Interviewer: How does a small binder cover an exposed, oily stretch of helix while also accommodating the charged side chains beside it? That is the problem at this site on actin-related protein 2/3 complex subunit 5 from Oomycota.

The target sequence is: MGEDENSIAEEVQSRNSNVKRLLSERKNEEAVKASLSNPPVSSKNDSMKILNTQSILAAITACNKGEMQRAIESLTLEEEDTLMKYLTKLLATPSQSSLILDWHTKLSVKAGMGCIMRALTDRKTV

The starting minibinder, 71 residues long, is: SSYKERFKEFIKKLPPEDQKYAERLFDLAYKNGIDMLVKRLKQLSELFIFFGYTEVGEDIYNLARYVAKNN

The two are predicted to dock like this:
């Protein structure tokens, strides 16, 4: 546990730093894709899952509508599944925003019904 | 359960892979209680309608209400 969790924690922290850098450079589409890399689904450390979720949230909230549309169009199937899991998680919290729902709707149109159902049933949780 | 058999009949119009995932979601929800099952059935109803499976969505909504009334 300790060694695997330490490696996961280092990766999550590095990804968060990279996402913040990309956002500071206004590369918002790249920040979204970077944030979706290798989510900490095997971690038992809730703090690392929360930090990675915060990286996703920072990236998607920084996008304007054009950037959102282009980011979604650029996603691989795996990235679509990962983003759907995060949007579903974010929508379950009381601090929802219309922007998170807009992302969820736009992704749903592109990725389809199966992506949504996989996100709701997959045991590898974010 | 009879709820599961009704659900399976209603989703037969979906592509087979989507039927499989819908069944998994039903089972997971039911395992977590009647309130969760009703909630998920309503969510699935809205999902099916959104993607143009309006008759399936209506049947699932009616199933959700039936489950709620009988529990």
């Amino acid at each position: 546990m300790g060694e695997d969790e330490n490696s996961i924690a280092e990766e999550v922290q590095s990804r968060n730093s990279n996402v913040k850098r990309l956002l500071s450079e206004r590369k918002n589409e790249e920040a979204v894709k970077a944030s979706l890399s290798n989510p900490p689904v095997s971690s038992k450390n809730d703090s690392m899952k929360i930090l990675n979720t915060q990286s996703i949230l920072a990236a998607i909230t920084a996008c304007n509508k054009g950037e959102m549309q282009r980011a979604i169009e650029s996603l691989t199937l795996e990235e679509e599944d990962t983003l759907m899991k995060y949007l579903t998680k974010l929508l379950a919290t009381p601090s929802q925003s219309s922007l998170i729902l807009d992302w969820h709707t736009k992704l749903s149109v592109k990725a389809g019904m199966g992506c949504i159902m996989r996100a709701l049933t997959d045991r590898k949780t974010v | 359960s009879s709820y599961k058999e009704r659900f399976k009949e209603f989703i037969k119009k979906l592509p087979p892979e989507d039927q499989k995932y819908a069944e998994r979601l039903f089972d997971l929800a039911y395992k977590n209680g009647i309130d969760m099952l009703v909630k998920r059935l309503k969510q699935l109803s809205e999902l099916f309608i959104f993607f143009g499976y309006t008759e399936v969505g209506e049947d699932i909504y009616n199933l959700a209400r039936y489950v709620a009334k009988n529990n």

Designer: The target presents hydrophobic M113, I116, M117 and L120, with R118 and R123 nearby. The starting binder meets this surface with D18, Y21 and L25 from its second helix, L47, F48 and F51 from its third, and Y53 from a loop. Every structure here, and every gain, loss or tie, is a computational estimate rather than a measurement.

Interviewer: The first trial is N32→D, in the binder's second helix. What happens?

Designer: It scores far above the start and becomes the running best. The replacement turns a neutral amide into a negative carboxylate, but neither side chain keeps a steady contact with the target, so the contacts leave this large gain unexplained.

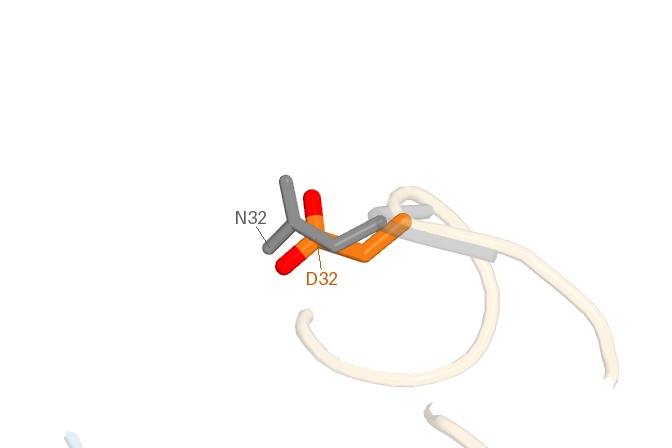
N32→D, with the old side chain gray and the new one orange; target residues, blue in close-ups, are too distant to appear here. Here and below, any dashes link polar atoms that lie close in one sampled model; a bond that most other predictions lack is treated as absent in the text.

Interviewer: What about Y21→D, on the same helix?

Designer: That ranks higher and is carried forward. The tyrosine lies against the target's G114, M117 and R118. Aspartate still touches M117 and R118 and adds a salt bridge to the arginine, while binder L14 comes to rest on target M113. Charge pairing plausibly suits this spot better than an aromatic ring.

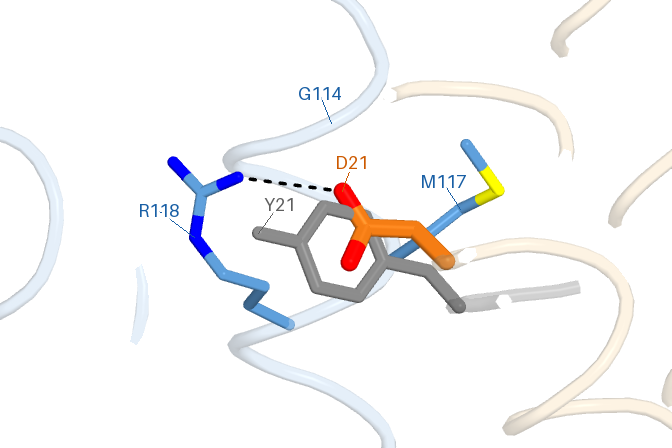
Y21→D beside target G114, M117 and R118.

Interviewer: How do F50→V and F51→M fare together in the third helix?

Designer: The predicted effect is strongly negative, and neither is kept. In the running best, F50 touches target V109, and F51 covers target S108, G112, M113 and I116. The variant cannot be placed reliably on the target. Losing broad aromatic surfaces may be the cause, but this trial cannot separate the replacements.

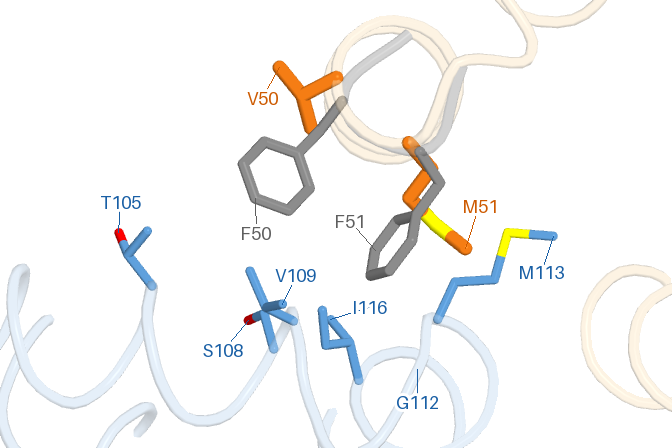
F50→V and F51→M, laid onto the earlier design's pose, near target V109, G112, M113 and I116.

Interviewer: And Y61→F, in the fourth helix?

Designer: It ranks about level with the running best, so Y61 stays. Neither ring has a lasting contact with the target, which fits the hydroxyl making little difference.

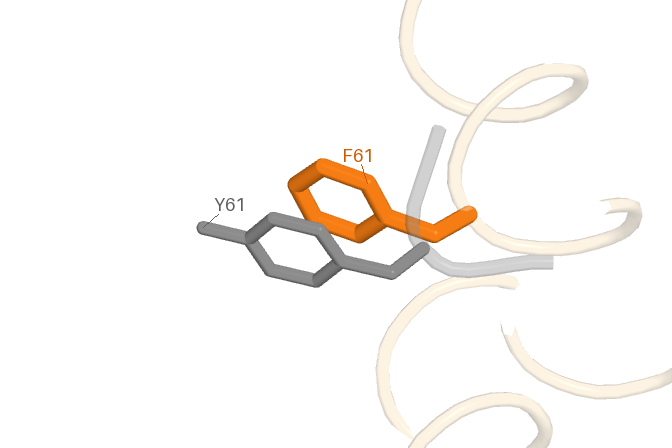
Y61→F, with no target residue near enough to draw.

Interviewer: What comes of pairing R24→H, in the second helix, with F51→M?

Designer: The pair scores far below the running best and is dropped. Beforehand, R24 rests on target T121 and F51 covers the patch around target G112; afterwards, there is no dependable model of the complex. Both pairs containing F51→M fare badly, which casts suspicion on it without isolating it.

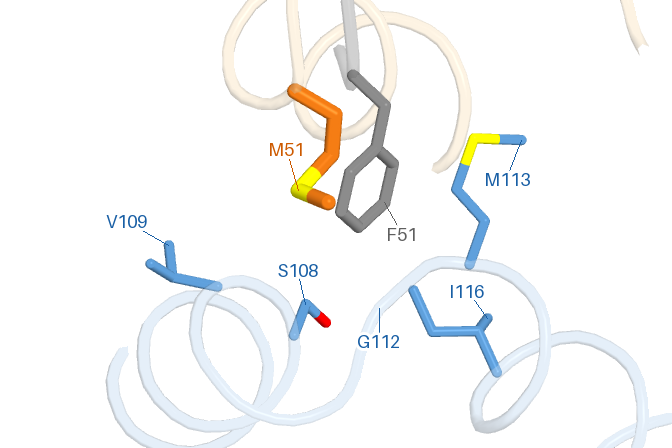
F51→M beside target S108, V109, G112, M113 and I116.

Interviewer: K31→E reverses a charge in the second helix. What is the result?

Designer: The predicted effect is neutral, and the replacement is not adopted. In this design neither lysine nor glutamate holds a contact with the target, so the charge has no evident partner.

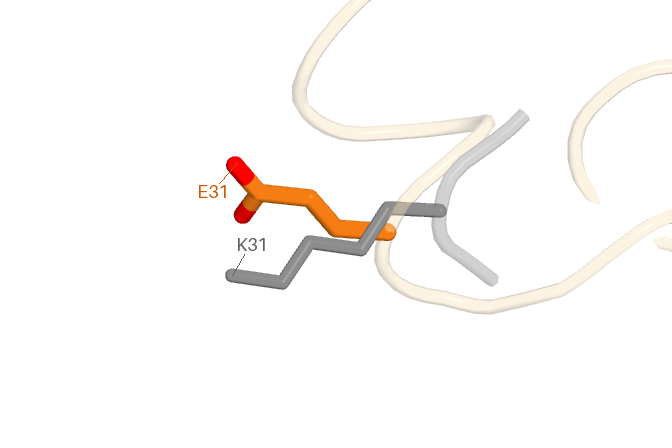
K31→E, with no target residue within drawing distance.

Interviewer: And L28→T, about a turn away?

Designer: It scores above the running best and takes its place. Leucine sits against target T121, whereas the smaller threonine only grazes T121 and R123. Elsewhere, binder D32 gains a salt bridge to target R123, binder R40 reaches L120, and binder F48 reaches M117, though binder L25 loses T121. Less bulk here may let the surrounding side chains settle more favorably.

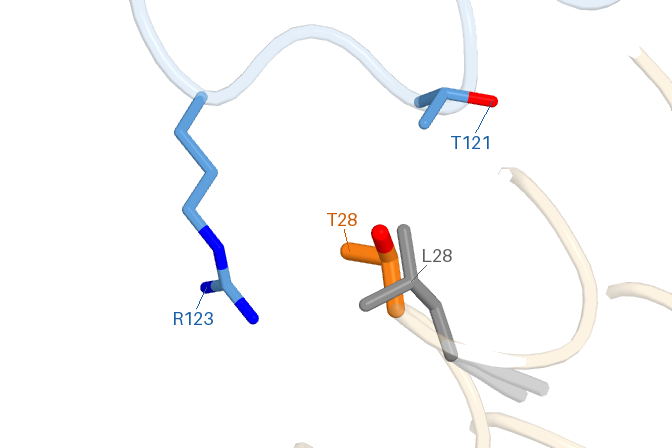
L28→T near target T121 and R123.

Interviewer: What does L44→Y do in the third helix?

Designer: It ranks much lower, so L44 remains. Leucine nestles against target M117, while tyrosine merely brushes L120. The salt bridge from binder D32 to target R123 disappears, and binder K31 ends up near that arginine, positive against positive. Binder L14 and D21 also lose packing, although L25 regains target T121. The larger ring seems to disturb the fit well beyond its own position.

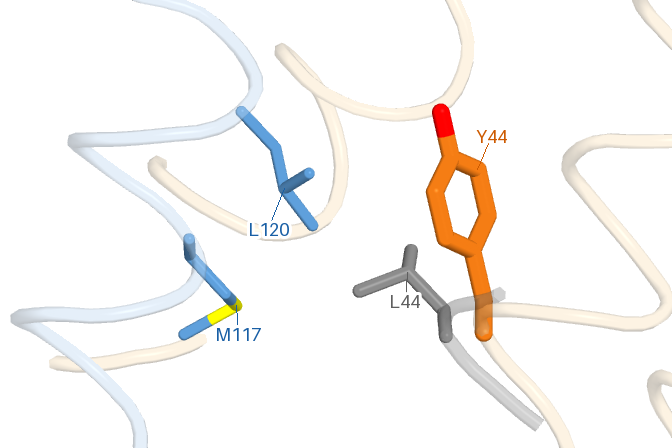
L44→Y near target M117 and L120.

Interviewer: Suppose K31→E comes together with L47→I, in the third helix?

Designer: The predicted effect is positive, and both enter the running best. K31 hardly reaches target R123, but E31 forms a salt bridge with it. I47 keeps leucine's contacts with target M113 and I116 and gives up M117. The new charge pair is an appealing explanation, perhaps made possible by T28, since K31→E was neutral before that replacement. Still, neither change is tested alone on this background, so neither can take the credit.

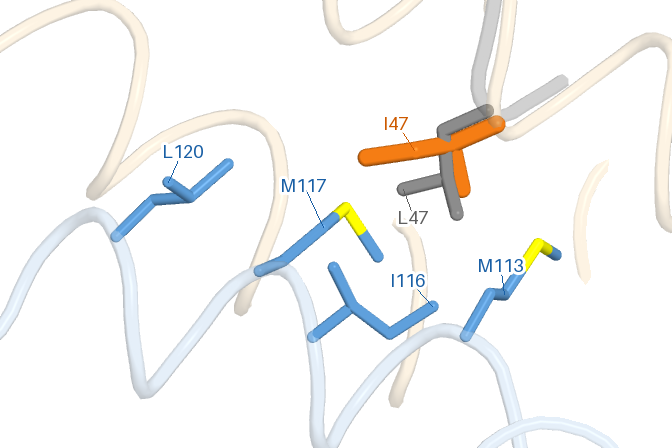
L47→I among target M113, I116, M117 and L120.

Interviewer: How does F51→E compare?

Designer: It ranks lower and is set aside. Of the patch that phenylalanine covers, glutamate touches only target M113. Binder L14 also loses M113, while binder T28 gains contact with R123. A carboxylate is probably a poor cover for this uncharged surface, where the target's G112, having no side chain, leaves room for a flat ring.

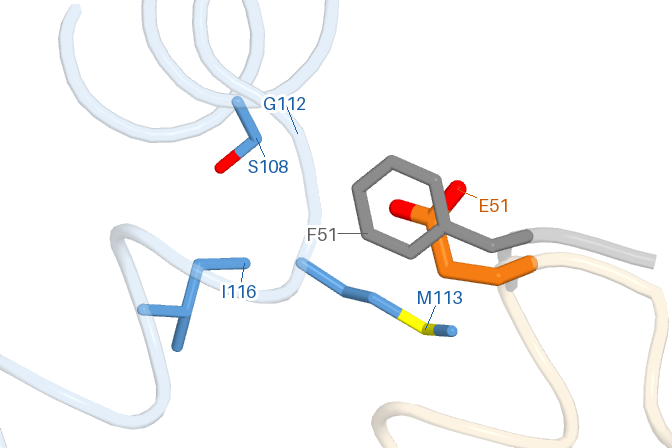
F51→E beside target S108, G112, M113 and I116.

Interviewer: What about L25→K, in the second helix?

Designer: That scores far below the running best, which keeps its leucine. L25 lies against target M117 and L120, and with lysine no trustworthy bound arrangement emerges. A likely reason is the cost of pulling a charged group out of water and into a hydrophobic contact.

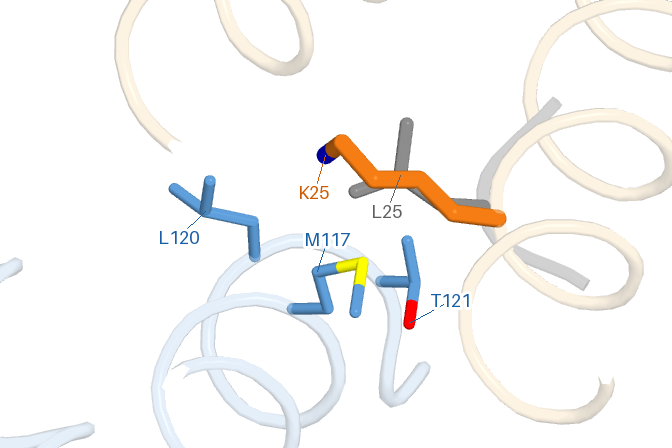
L25→K near target M117, L120 and T121.

Interviewer: And F51→Y?

Designer: The ranking is essentially unchanged, and F51 stays. Tyrosine preserves the packing against target G112, M113 and I116 and makes a hydrogen bond to the backbone of S108. Set beside glutamate, this suggests the ring is what matters. The hydrogen bond may only repay the hydroxyl's lost contact with water.

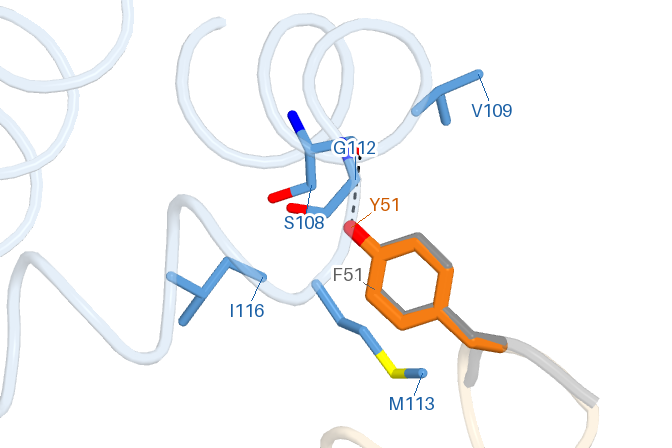
F51→Y beside target S108, V109, G112, M113 and I116.

Interviewer: What happens with L14→I, in a binder loop?

Designer: It scores about the same and is not carried forward. Both isomers touch target M113, so either shape appears acceptable. Binder F48 loses its contact with M117 at no clear cost.

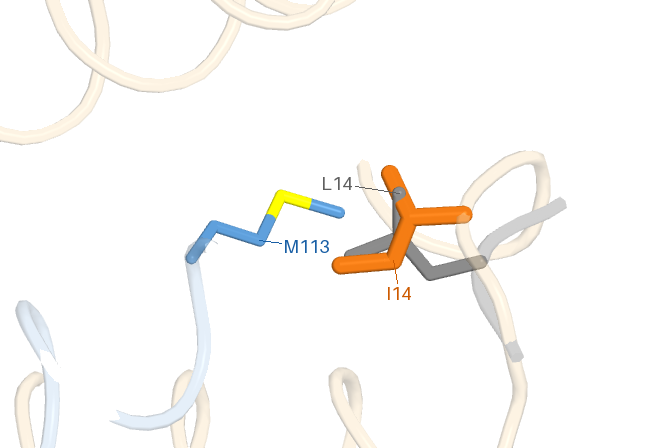
L14→I next to target M113.

Interviewer: How does R24→D fare in the second helix?

Designer: The predicted effect is negligible, so R24 is retained. Arginine only skims target R118 and T121, and aspartate skims T121 alone. Unlike D21, this acid forms no salt bridge, which suggests that adding negative charge is not enough in itself.

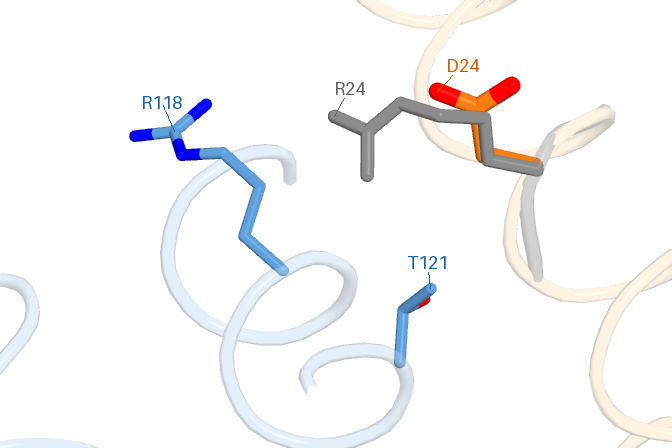
R24→D near target R118 and T121.

Interviewer: And T28→V, exchanging a hydroxyl for a methyl group?

Designer: It ranks alongside the running best, which keeps T28. In the current design threonine rests on target T121, and the similarly shaped valine does too. The earlier gain over leucine therefore seems to reflect size or shape more than polarity.

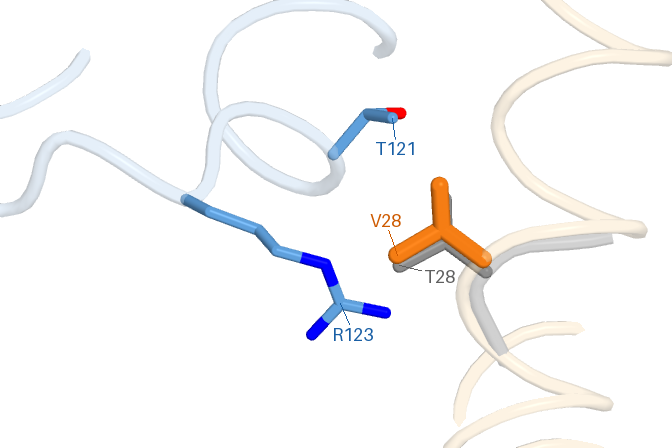
T28→V near target T121 and R123.

Interviewer: What does R24→H do on its own?

Designer: It scores roughly level, and R24 stays. Histidine settles against target T121, where arginine has only glancing contact with T121 and R118. This tolerance points further toward F51→M as the trouble in their joint trial, although the background has since changed.

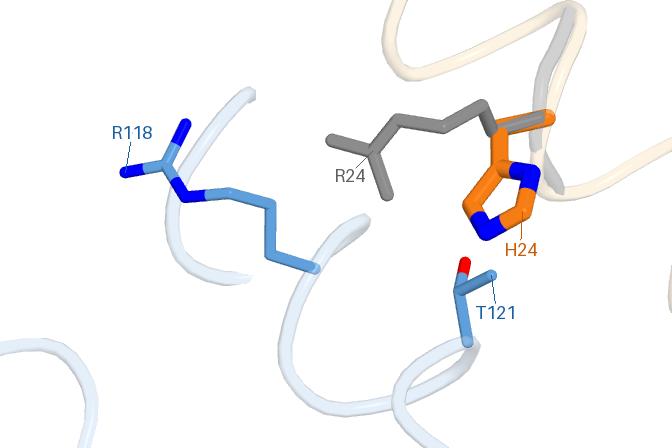
R24→H near target R118 and T121.

Interviewer: What about D18→W, early in the second helix?

Designer: The predicted effect is large and negative, so D18 is kept. Both side chains touch target M113 and M117, but with tryptophan the binder loses the packing of L14 on M113, D21 on R118 and F48 on M117, while L25 picks up T121. The bulky indole probably pushes its neighbors out of position.

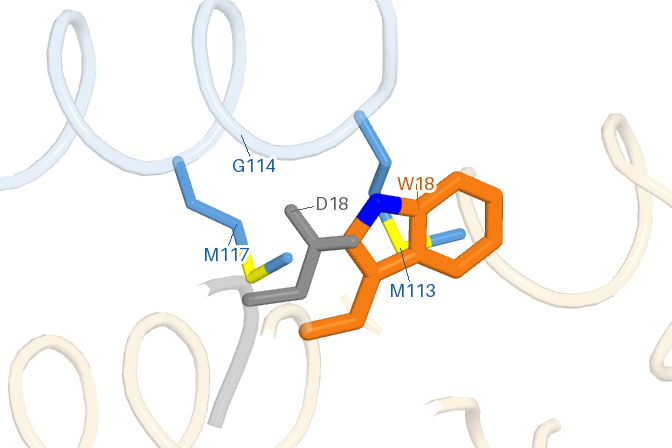
D18→W beside target M113, G114 and M117.

Interviewer: Which design ranks highest overall?

Designer: The one carrying Y21→D, L28→T, K31→E, N32→D and L47→I. It scores far above the start, and its interface is predicted with confidence.

Its sequence is: SSYKERFKEFIKKLPPEDQKDAERLFDTAYEDGIDMLVKRLKQLSEIFIFFGYTEVGEDIYNLARYVAKNN

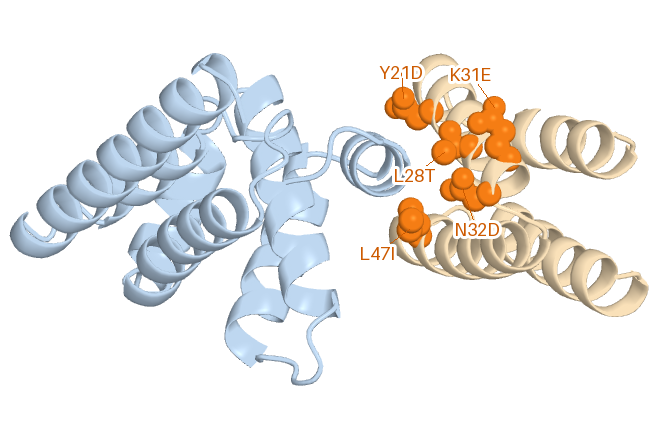
The whole final complex, with the target pale blue, the binder pale orange and the side chains that differ from the start as orange spheres.

Interviewer: So what does this target want from a binder?

Designer: The predictions favor a closely fitted hydrophobic center. Binder L25 and L44 meet target M117, with L25 also covering L120, while binder I47 and F48 share the surface of M113, I116 and M117. Binder position 51 does best with an aromatic ring, phenylalanine or tyrosine, over target G112. Around these, binder Y53 and either leucine or isoleucine at 14 touch M113, F50 covers V109, and R40 leans on L120.

Beside that center, the predictions favor acids within reach of the target's arginines: binder D21 for R118, and E31 and D32 for R123. They also prefer a compact threonine or valine at binder position 28, whereas position 24 accepts arginine, aspartate or histidine. They disfavor charge on the hydrophobic contacts, as with lysine at 25 or glutamate at 51, giving up the rings at 50 and 51 together, and oversized side chains such as tryptophan at 18 or tyrosine at 44.